An aspartate juts from the start of a helix in the Marinobacter STAS domain-containing protein, the target of this nanobody design. To one side of this negative charge lies a strand, and to the other a largely nonpolar helical surface.

Target sequence: MSTEVPRAQLEAGVLSVFGAIDAHNVAPVRAEGERLVMAASGNLVVDLGGLSSAHSVILSMLLCWSRLAEKQGVSLSFTEAPDRLVSLAALSNLANWLQSRP

Starting nanobody: QVQLVESGGGLVQAGGSLRLSCAASGFTFNVILTGWYRQAPGKQRELVAAIARDGSTYYADFVEGRFTISRGNAKNTVYLQMNSLSVEDTAVYYCATIAYDSRGFVEIYWGQGTQVTVSS

Co-folded model of the target and the binder:
Amino acid sequence: MSTEVPRAQLEAGVLSVFGAIDAHNVAPVRAEGERLVMAASGNLVVDLGGLSSAHSVILSMLLCWSRLAEKQGVSLSFTEAPDRLVSLAALSNLANWLQSRP
Amino acid sequence: QVQLVESGGGLVQAGGSLRLSCAASGFTFNVILTGWYRQAPGKQRELVAAIARDGSTYYADFVEGRFTISRGNAKNTVYLQMNSLSVEDTAVYYCATIAYDSRGFVEIYWGQGTQVTVSS
């Protein structure tokens, strides 16, 4: 059995997130995404389809990226969000920031 | 155009029951979750109950087993059965649906709300 290593990567304006992210491994993924957002020259699509877990620290990470993007004048939009992550966001009253506004 | 229409609100005596309905129209997209939220005057909007695409249900702690969320046979209607109502349940109740749009991005759709008033 194999588990995809948690990571973030940027390719052609798409910031993709992979793996089973939890409180023990979130920090390096969050930091990588922060660097990628800071390096962005335009709006980014954040592809969440590679996530294999749904955890509150993921929502915190995405919020951090969103706040950083706002400071940079960069818009983030989210796609392929796993159903469980969307449900968790709704239960936490955080679902509206996952909403796309191109 | 997507529309959510709430119905079933009204005036009820404490201890009574109401059944709210949320009818969706204009949808050709993948719904992730439908939920009921409420807002009393001077308070923040709060989740009451939600039902996910896979049928999983979620309830706020204050529900205490009194409310039941369910989905109709046509899957375009979601119900909230509210039993043992108290004056503290008085609020405007909103239906919200979270879905992917045609491009695969998350969108939230809100109804206009239905008033529930519980008298002592």
């Amino acid at each position: 059995m194999s588990t995809e290593v948690p990571r973030a990567q940027l390719e052609a304006g798409v910031l993709s997130v992979f793996g089973a992210i939890d409180a023990h491994n979130v920090a390096p993924v969050r930091a990588e995404g922060e660097r990628l957002v800071m390096a962005a020259s335009g709006n980014l699509v954040v592809d969440l389809g590679g996530l294999s877990s749904a955890h509150s620290v993921i929502l915190s990470m995405l919020l951090c990226w969103s706040r950083l993007a706002e400071k940079q004048g960069v818009s983030l939009s989210f796609t392929e969000a796993p159903d469980r992550l969307v449900s968790l966001a709704a239960l936490s009253n955080l679902a509206n920031w996952l909403q796309s506004r191109p | 155009q997507v529309q959510l229409v709430e119905s079933g609100g009204g005036l009820v005596q404490a201890g009574g029951s109401l059944r709210l309905s949320c009818a969706a129209s204009g949808f050709t997209f993948n719904v992730i979750l439908t939920g009921w939220y409420r807002q009393a005057p001077g308070k923040q909007r709060e989740l009451v109950a939600a039902i996910a695409r896979d049928g999983s249900t979620y309830y706020a702690d204050f529900v205490e087993g009194r409310f039941t969320i369910s989905r109709g046979n046509a899957k375009n209607t979601v119900y909230l059965q509210m039993n043992s109502l108290s004056v503290e349940d008085t609020a405007v109740y909103y239906c919200a649906t979270i879905a992917y749009d045609s491009r695969g991005f998350v969108e939230i759709y809100w109804g206009q709300g239905t008033q529930v008033t519980v008298s002592s």

All structures and binding changes described here are computed predictions, and none is an experimental observation. Residues are numbered sequentially along each chain, not by an antibody scheme.

At the start, binder R53 in CDR2 and Y100 in CDR3 meet that aspartate, target D83. CDR1 rests on the same helix, while CDR3 reaches across to the target strand around F78 and the helix around N96. Each variant is made from, and compared with, the best design so far, called the reference.

## I32→V + I108→L

What comes of two conservative mutations, I32→V + I108→L? The variant is a better predicted binder and becomes the reference.

In CDR1, the smaller valine still touches target D83 and V86. In CDR3, isoleucine lies against target A95, N96 and Q99, whereas leucine rests on N96 and makes a backbone hydrogen bond to Q99. Binder Y100 and R103 also gain contacts, so the loop may sit better, though neither mutation can be credited alone.

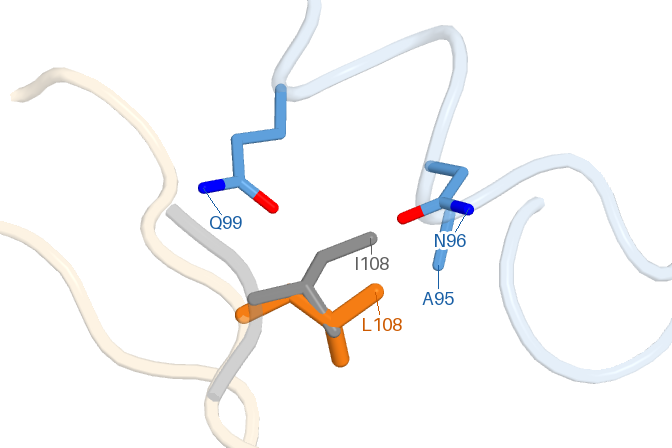
I108→L beside target A95, N96 and Q99, with the old side chain gray, the new one orange and target residues blue. These views use one predicted model apiece and draw its polar contacts as dashes; the discussion ignores those that don't recur across predictions.

## R53→K

Does it matter which residue supplies the positive charge, as in R53→K? Predicted affinity is lower with lysine, so arginine stays.

Both form a salt bridge with target D83, and the contacts alone do not explain the difference. Arginine's broad guanidinium group may fit the carboxylate better than lysine's amine does.

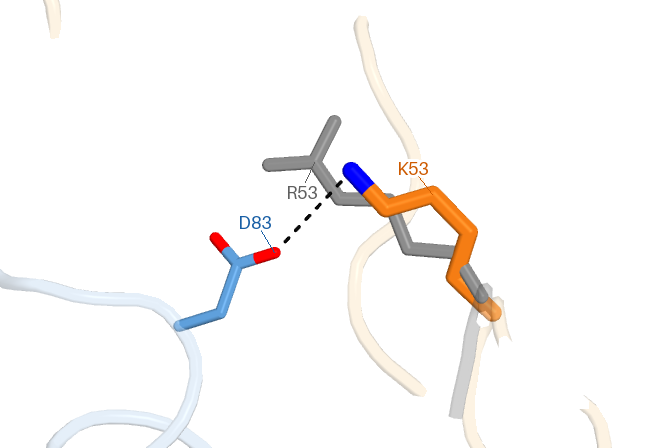
R53→K next to target D83.

## Y58→A

What happens when Y58→A removes a ring from CDR2? The result is a poorer predicted binder, and it is set aside.

Alanine still touches target L91, but a methyl group presumably covers less of the leucine than a ring does. Binder V106 also loses contact with target L98.

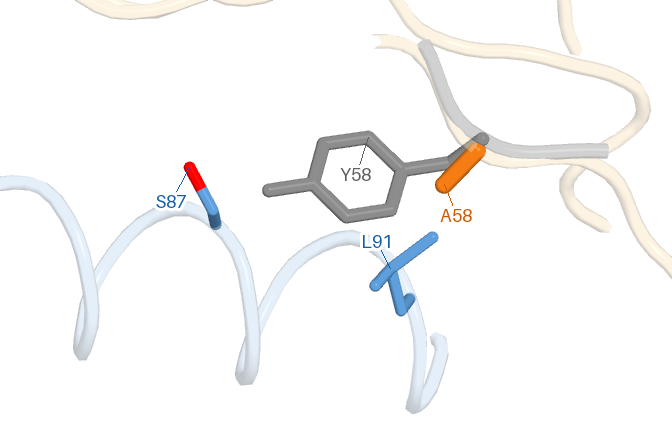
Y58→A with target S87 and L91.

## R103→L

How does CDR3 respond when R103→L trades charge for hydrocarbon? Predicted affinity is about the same, and the reference stands.

Either residue hydrogen-bonds to target T79 through its backbone, which probably explains why the side chain matters little.

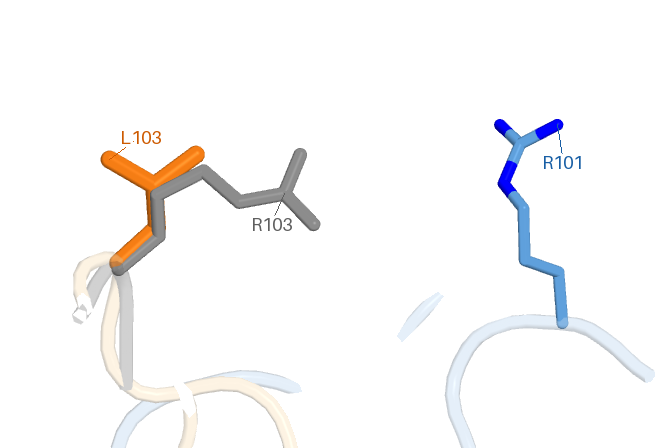
R103→L near target R101.

## I98→L + D101→W

What does I98→L + D101→W do to CDR3? It gives a far poorer predicted binder, and neither mutation is kept.

In the reference, binder I98 lies against target V86, while binder D101 has no stable partner. The variant cannot be placed reliably on the target, so there are no new contacts to show whether altered branching or tryptophan's bulk is responsible.

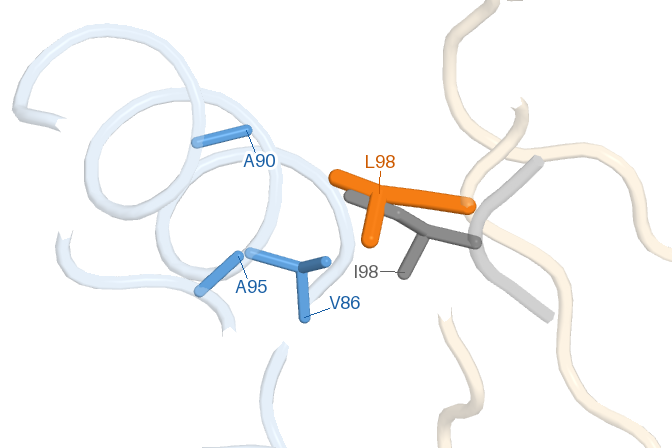
I98→L with target V86, A90 and A95.

## Y100→R

What if Y100→R replaces an aromatic CDR3 residue with a basic one? Predicted affinity is much higher, and this becomes the reference.

Tyrosine hydrogen-bonds to target D83 and the backbone of A81, and leans on A81 and V86. Arginine gives up the packing, keeps the bond to A81 and forms a salt bridge with D83. Its combination of reach, charge and hydrogen-bond donors probably suits this acidic spot.

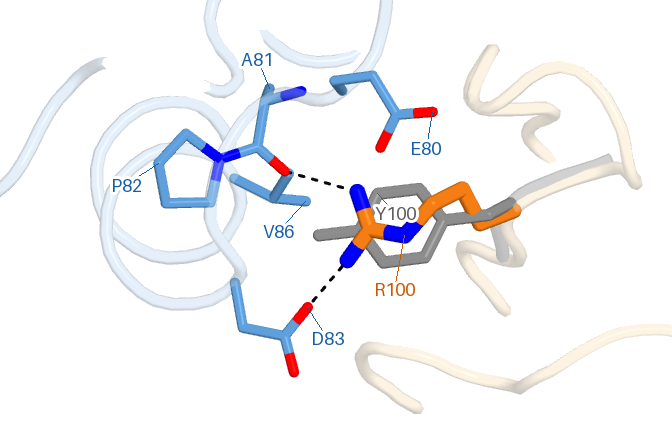
Y100→R among target E80, A81, P82, D83 and V86.

## Y58→K + S102→E

How do the opposite charges of Y58→K + S102→E fare? They make a poorer predicted binder and are dropped.

Tyrosine spans target S87 and L91, but lysine reaches only L91. Binder position 102 has no lasting contact before or after. That points tentatively to the missing ring, in line with the alanine variant.

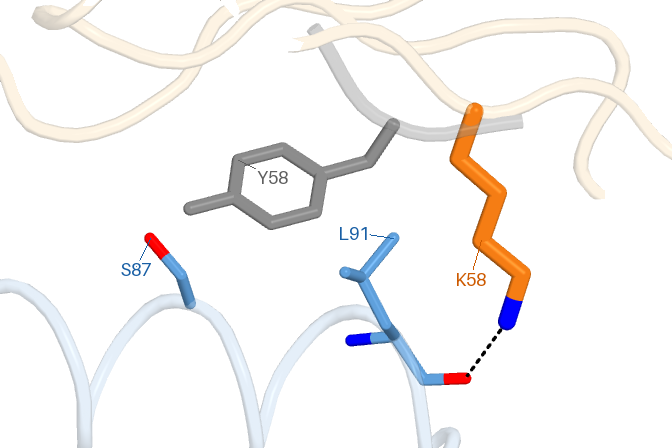
Y58→K beside target S87 and L91.

## F105→N

What follows when F105→N puts a small polar residue in CDR3? Predicted affinity is far lower, so phenylalanine remains.

The ring lies across target V45, S77, F78, T79 and P102. With asparagine, no dependable binding arrangement emerges. A short amide probably cannot replace such a broad nonpolar face.

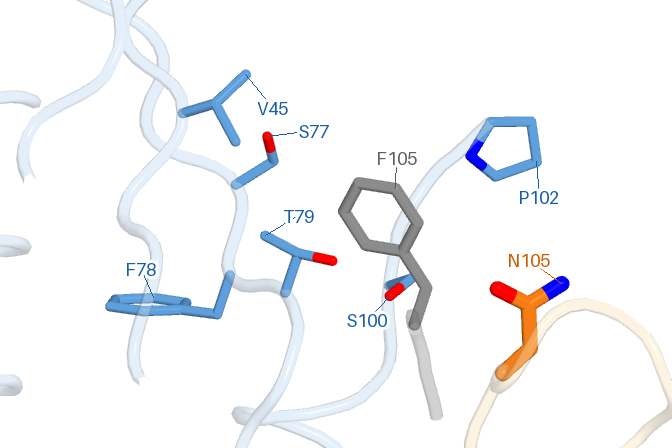
F105→N with target V45, S77, F78, T79, S100 and P102.

## R53→K + L108→E

What is the effect of R53→K + L108→E? This is a much poorer predicted binder, and the reference is unchanged.

Lysine retains the salt bridge to target D83. Glutamate touches and hydrogen-bonds to target Q99 but lacks leucine's contacts with A95 and N96. Placing a charge on this uncharged surface may be costly, on top of any penalty from lysine.

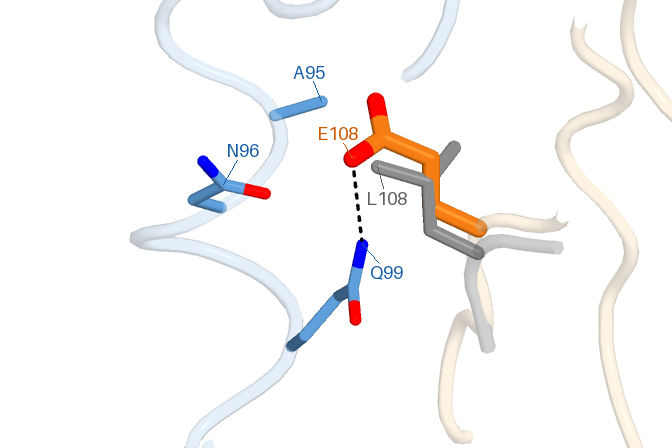
L108→E beside target A95, N96 and Q99.

## I98→V + F105→Y

What about one carbon fewer and one hydroxyl more, in I98→V + F105→Y? The pair has lower predicted affinity and is not carried forward.

Valine only grazes target V86, where isoleucine sits snugly. Tyrosine keeps target F78 and T79 but loses V45, S77 and P102. Packing thins at both positions, so either could be the cause.

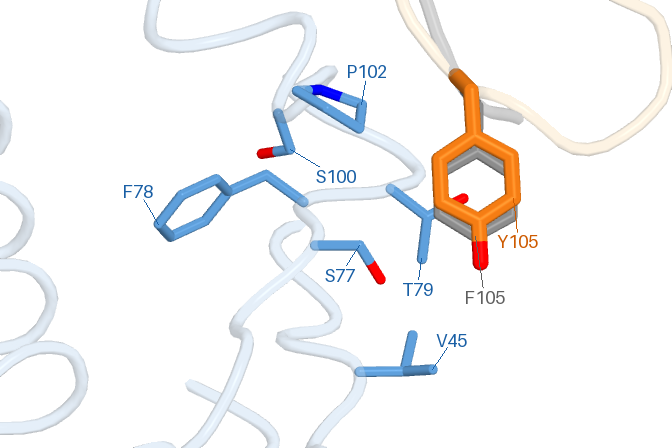
F105→Y with target V45, S77, F78, T79, S100 and P102.

## R100→K + G104→Y

Where does R100→K + G104→Y lead? It yields a poorer predicted binder, leaving the reference in place.

Lysine preserves arginine's links to target A81 and D83. Tyrosine keeps glycine's backbone bond with target E80 and adds packing there, but the bond to T79 disappears. The loop may need glycine's flexibility, although lysine could also contribute.

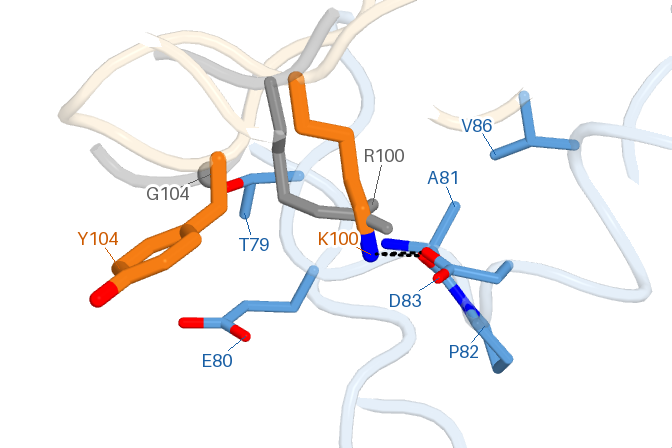
R100→K + G104→Y along target T79 to D83, with V86.

## L108→Y

How does a larger side chain do in L108→Y? Predicted affinity is much lower, and leucine is retained.

Both residues touch target A95, N96 and Q99, so the contacts leave the drop unexplained. One possibility is that a rigid ring fits here only with strain.

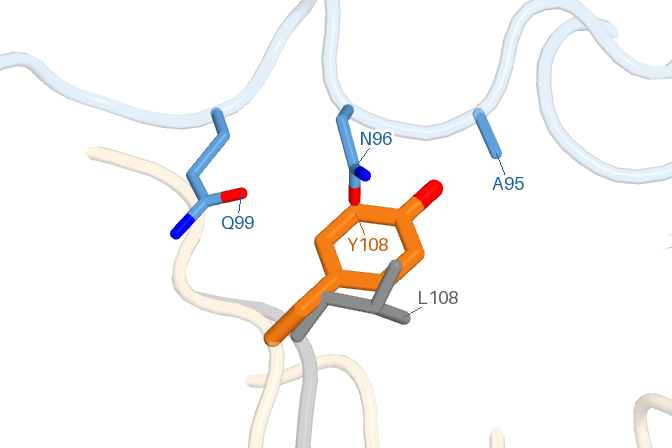
L108→Y against target A95, N96 and Q99.

## R100→K + V106→L

What does the combination R100→K + V106→L bring? It is a better predicted binder, and both mutations enter the reference.

Lysine again holds target A81 and D83. Leucine keeps valine's contacts with target L98 and Q99 and extends to V86, bridging the two helices. Fuller nonpolar packing is a plausible reason, though V106→L is not tested alone.

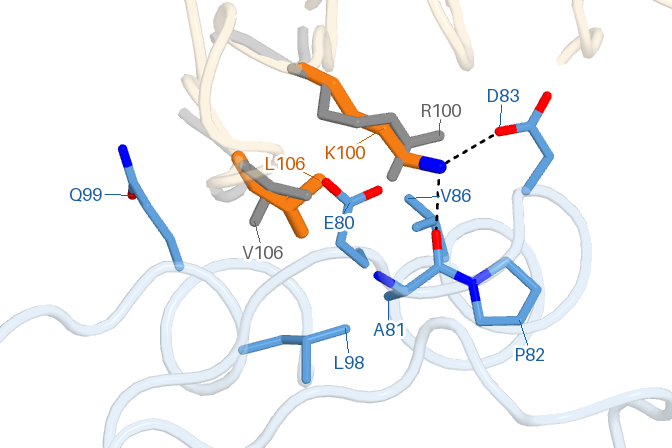
R100→K + V106→L with target A81, D83, V86, L98 and Q99.

## K100→Y

What happens if K100→Y now restores the starting residue? Predicted affinity hardly changes, and the reference keeps lysine.

Tyrosine loses the salt bridge to target D83 but still bonds to the A81 backbone and also touches T79. Nearby, binder L106 gains a backbone bond with target F78, while binder R103 and G104 lose bonds to target T79 and E80. These shifts may balance out, suggesting that the value of a charge here depends on the surrounding loop.

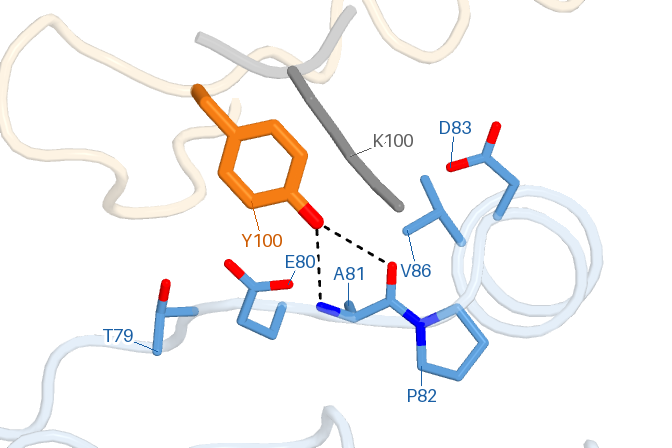
K100→Y along target T79 to D83, with V86.

## L33→I

Does moving a methyl branch in CDR1, through L33→I, make a difference? The variant is a poorer predicted binder, so leucine stays.

Isoleucine keeps target S87 and adds A90. Other contacts appear too, but binder L47, Y58 and L108 lose their packing against target A90, S87 and A95, respectively. Branching closer to the backbone may nudge the whole interface, although this mixed picture gives no clear cause.

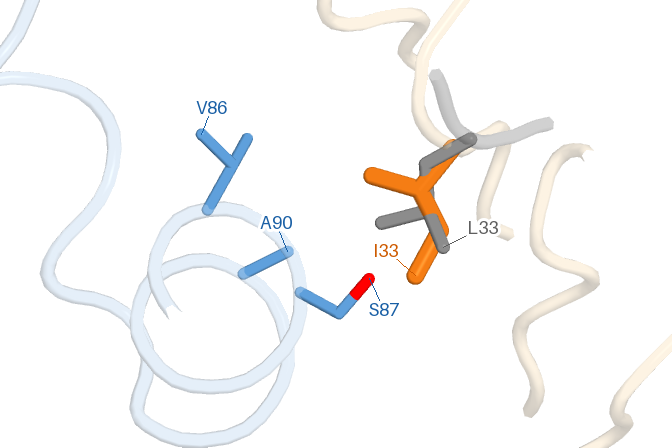
L33→I beside target V86, S87 and A90.

## F105→I

How does an aliphatic side chain compare with a ring in F105→I? Predicted affinity is far lower, and the mutation is discarded.

In this reference, phenylalanine covers target S77, F78, T79 and R101. Isoleucine reaches only S77 and T79, and binder L106 loses target Q99. Hydrophobicity alone seems insufficient without the ring's reach and flat shape.

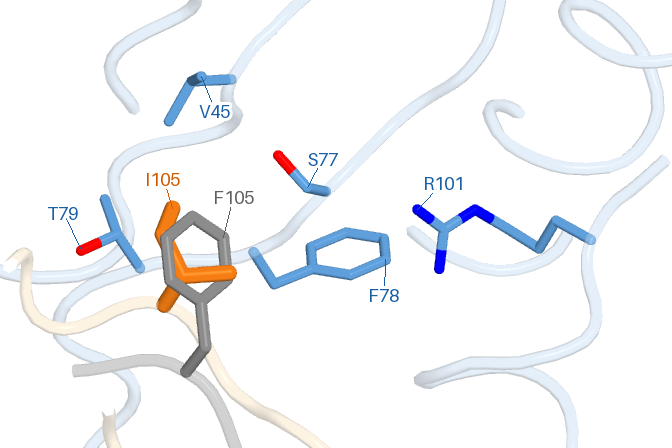
F105→I with target V45, S77, F78, T79 and R101.

## F105→R

And what of a long, charged side chain, as in F105→R? It makes a poorer predicted binder, so phenylalanine is kept.

Arginine replaces the ring's packing with a hydrogen bond to target S77. That bond may explain why the loss is milder than with isoleucine, but it apparently cannot make up for the ring.

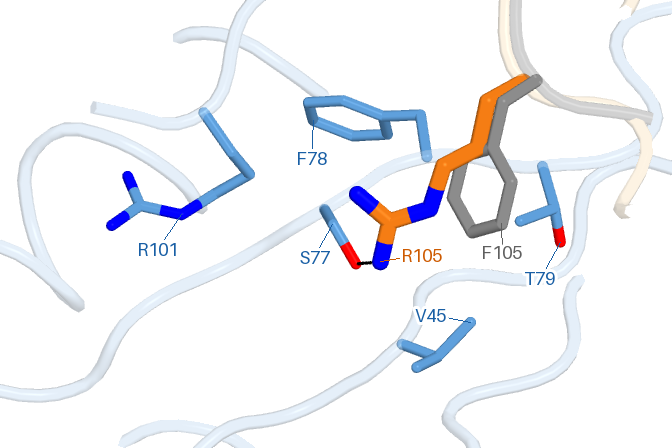
F105→R near target V45, S77, F78, T79 and R101.

## I98→Y + L108→H

What do the new rings of I98→Y + L108→H do in CDR3? Predicted affinity is lower, and neither is adopted.

Tyrosine lies on target A90 and A95 instead of V86, while histidine keeps Q99 but loses A95 and N96. The branched aliphatic residues probably match this surface better, though the two effects cannot be separated.

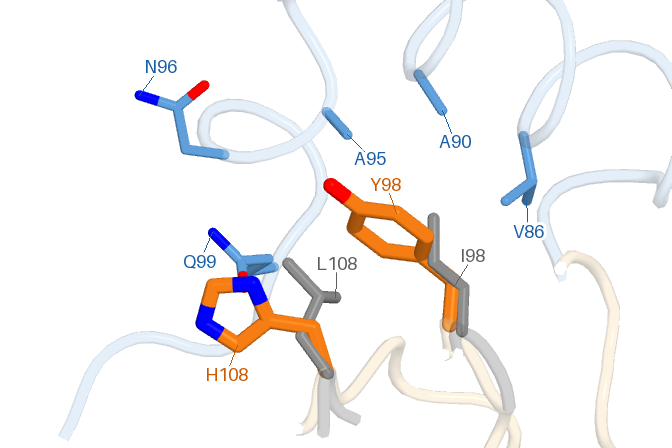
I98→Y + L108→H with target V86, A90, A95, N96 and Q99.

## R53→K + D101→Y

How does the design take R53→K + D101→Y? It becomes a poorer predicted binder, and the reference holds.

In this reference, binder D101 forms a salt bridge with target R101, as binder R53 does with target D83. The variant loses both, with tyrosine just brushing target S100 and lysine scarcely reaching D83. Lost charge pairing is a likely explanation, but each mutation's share is unknown.

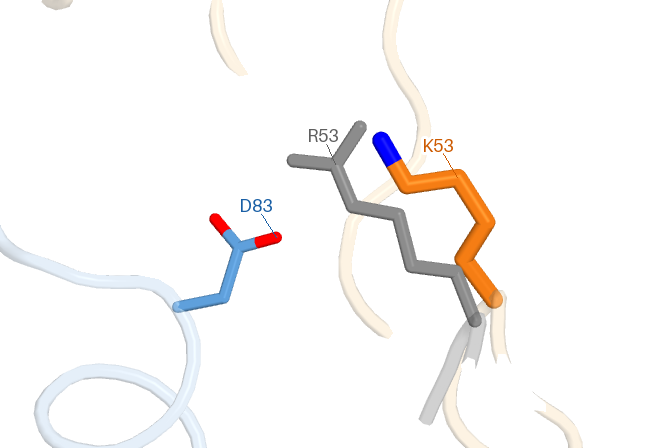
R53→K beside target D83.

## The resulting design

The best design overall carries I32→V + Y100→K + V106→L + I108→L, and its predicted affinity is far higher than that of the starting nanobody.

Final sequence: QVQLVESGGGLVQAGGSLRLSCAASGFTFNVVLTGWYRQAPGKQRELVAAIARDGSTYYADFVEGRFTISRGNAKNTVYLQMNSLSVEDTAVYYCATIAKDSRGFLELYWGQGTQVTVSS

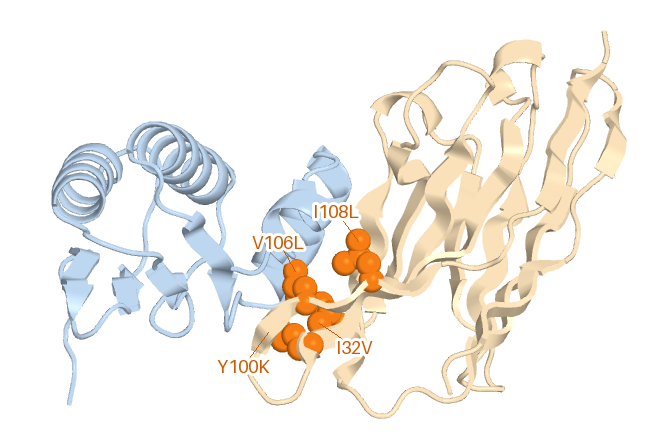
The whole final complex, with the target pale blue, the binder pale orange and side chains that differ from the start as orange spheres.

So what does this target want from a binder? Along the target strand from S77 to T79, the predictions favor phenylalanine at binder position 105, next to a glycine that bonds through its backbone. On the helical surface around target V86 and A95 to Q99, they favor medium-sized aliphatic residues, namely binder I98, L106 and L108. Binder L33 and Y58 are preferred beside target S87.

At target D83, the predictions favor arginine over lysine at binder position 53. Position 100 is more dependent on context: arginine brings a large predicted gain over tyrosine, yet lysine and tyrosine are about level in a later reference. Position 103 accepts either arginine or leucine.

The predictions weigh most heavily against asparagine or isoleucine at binder position 105 and tyrosine at 108. They also discourage removing the ring at 58 or shifting the branch at 33 and, on the weaker evidence of paired mutations, placing a charge at 108 or replacing binder I98, D101 or G104.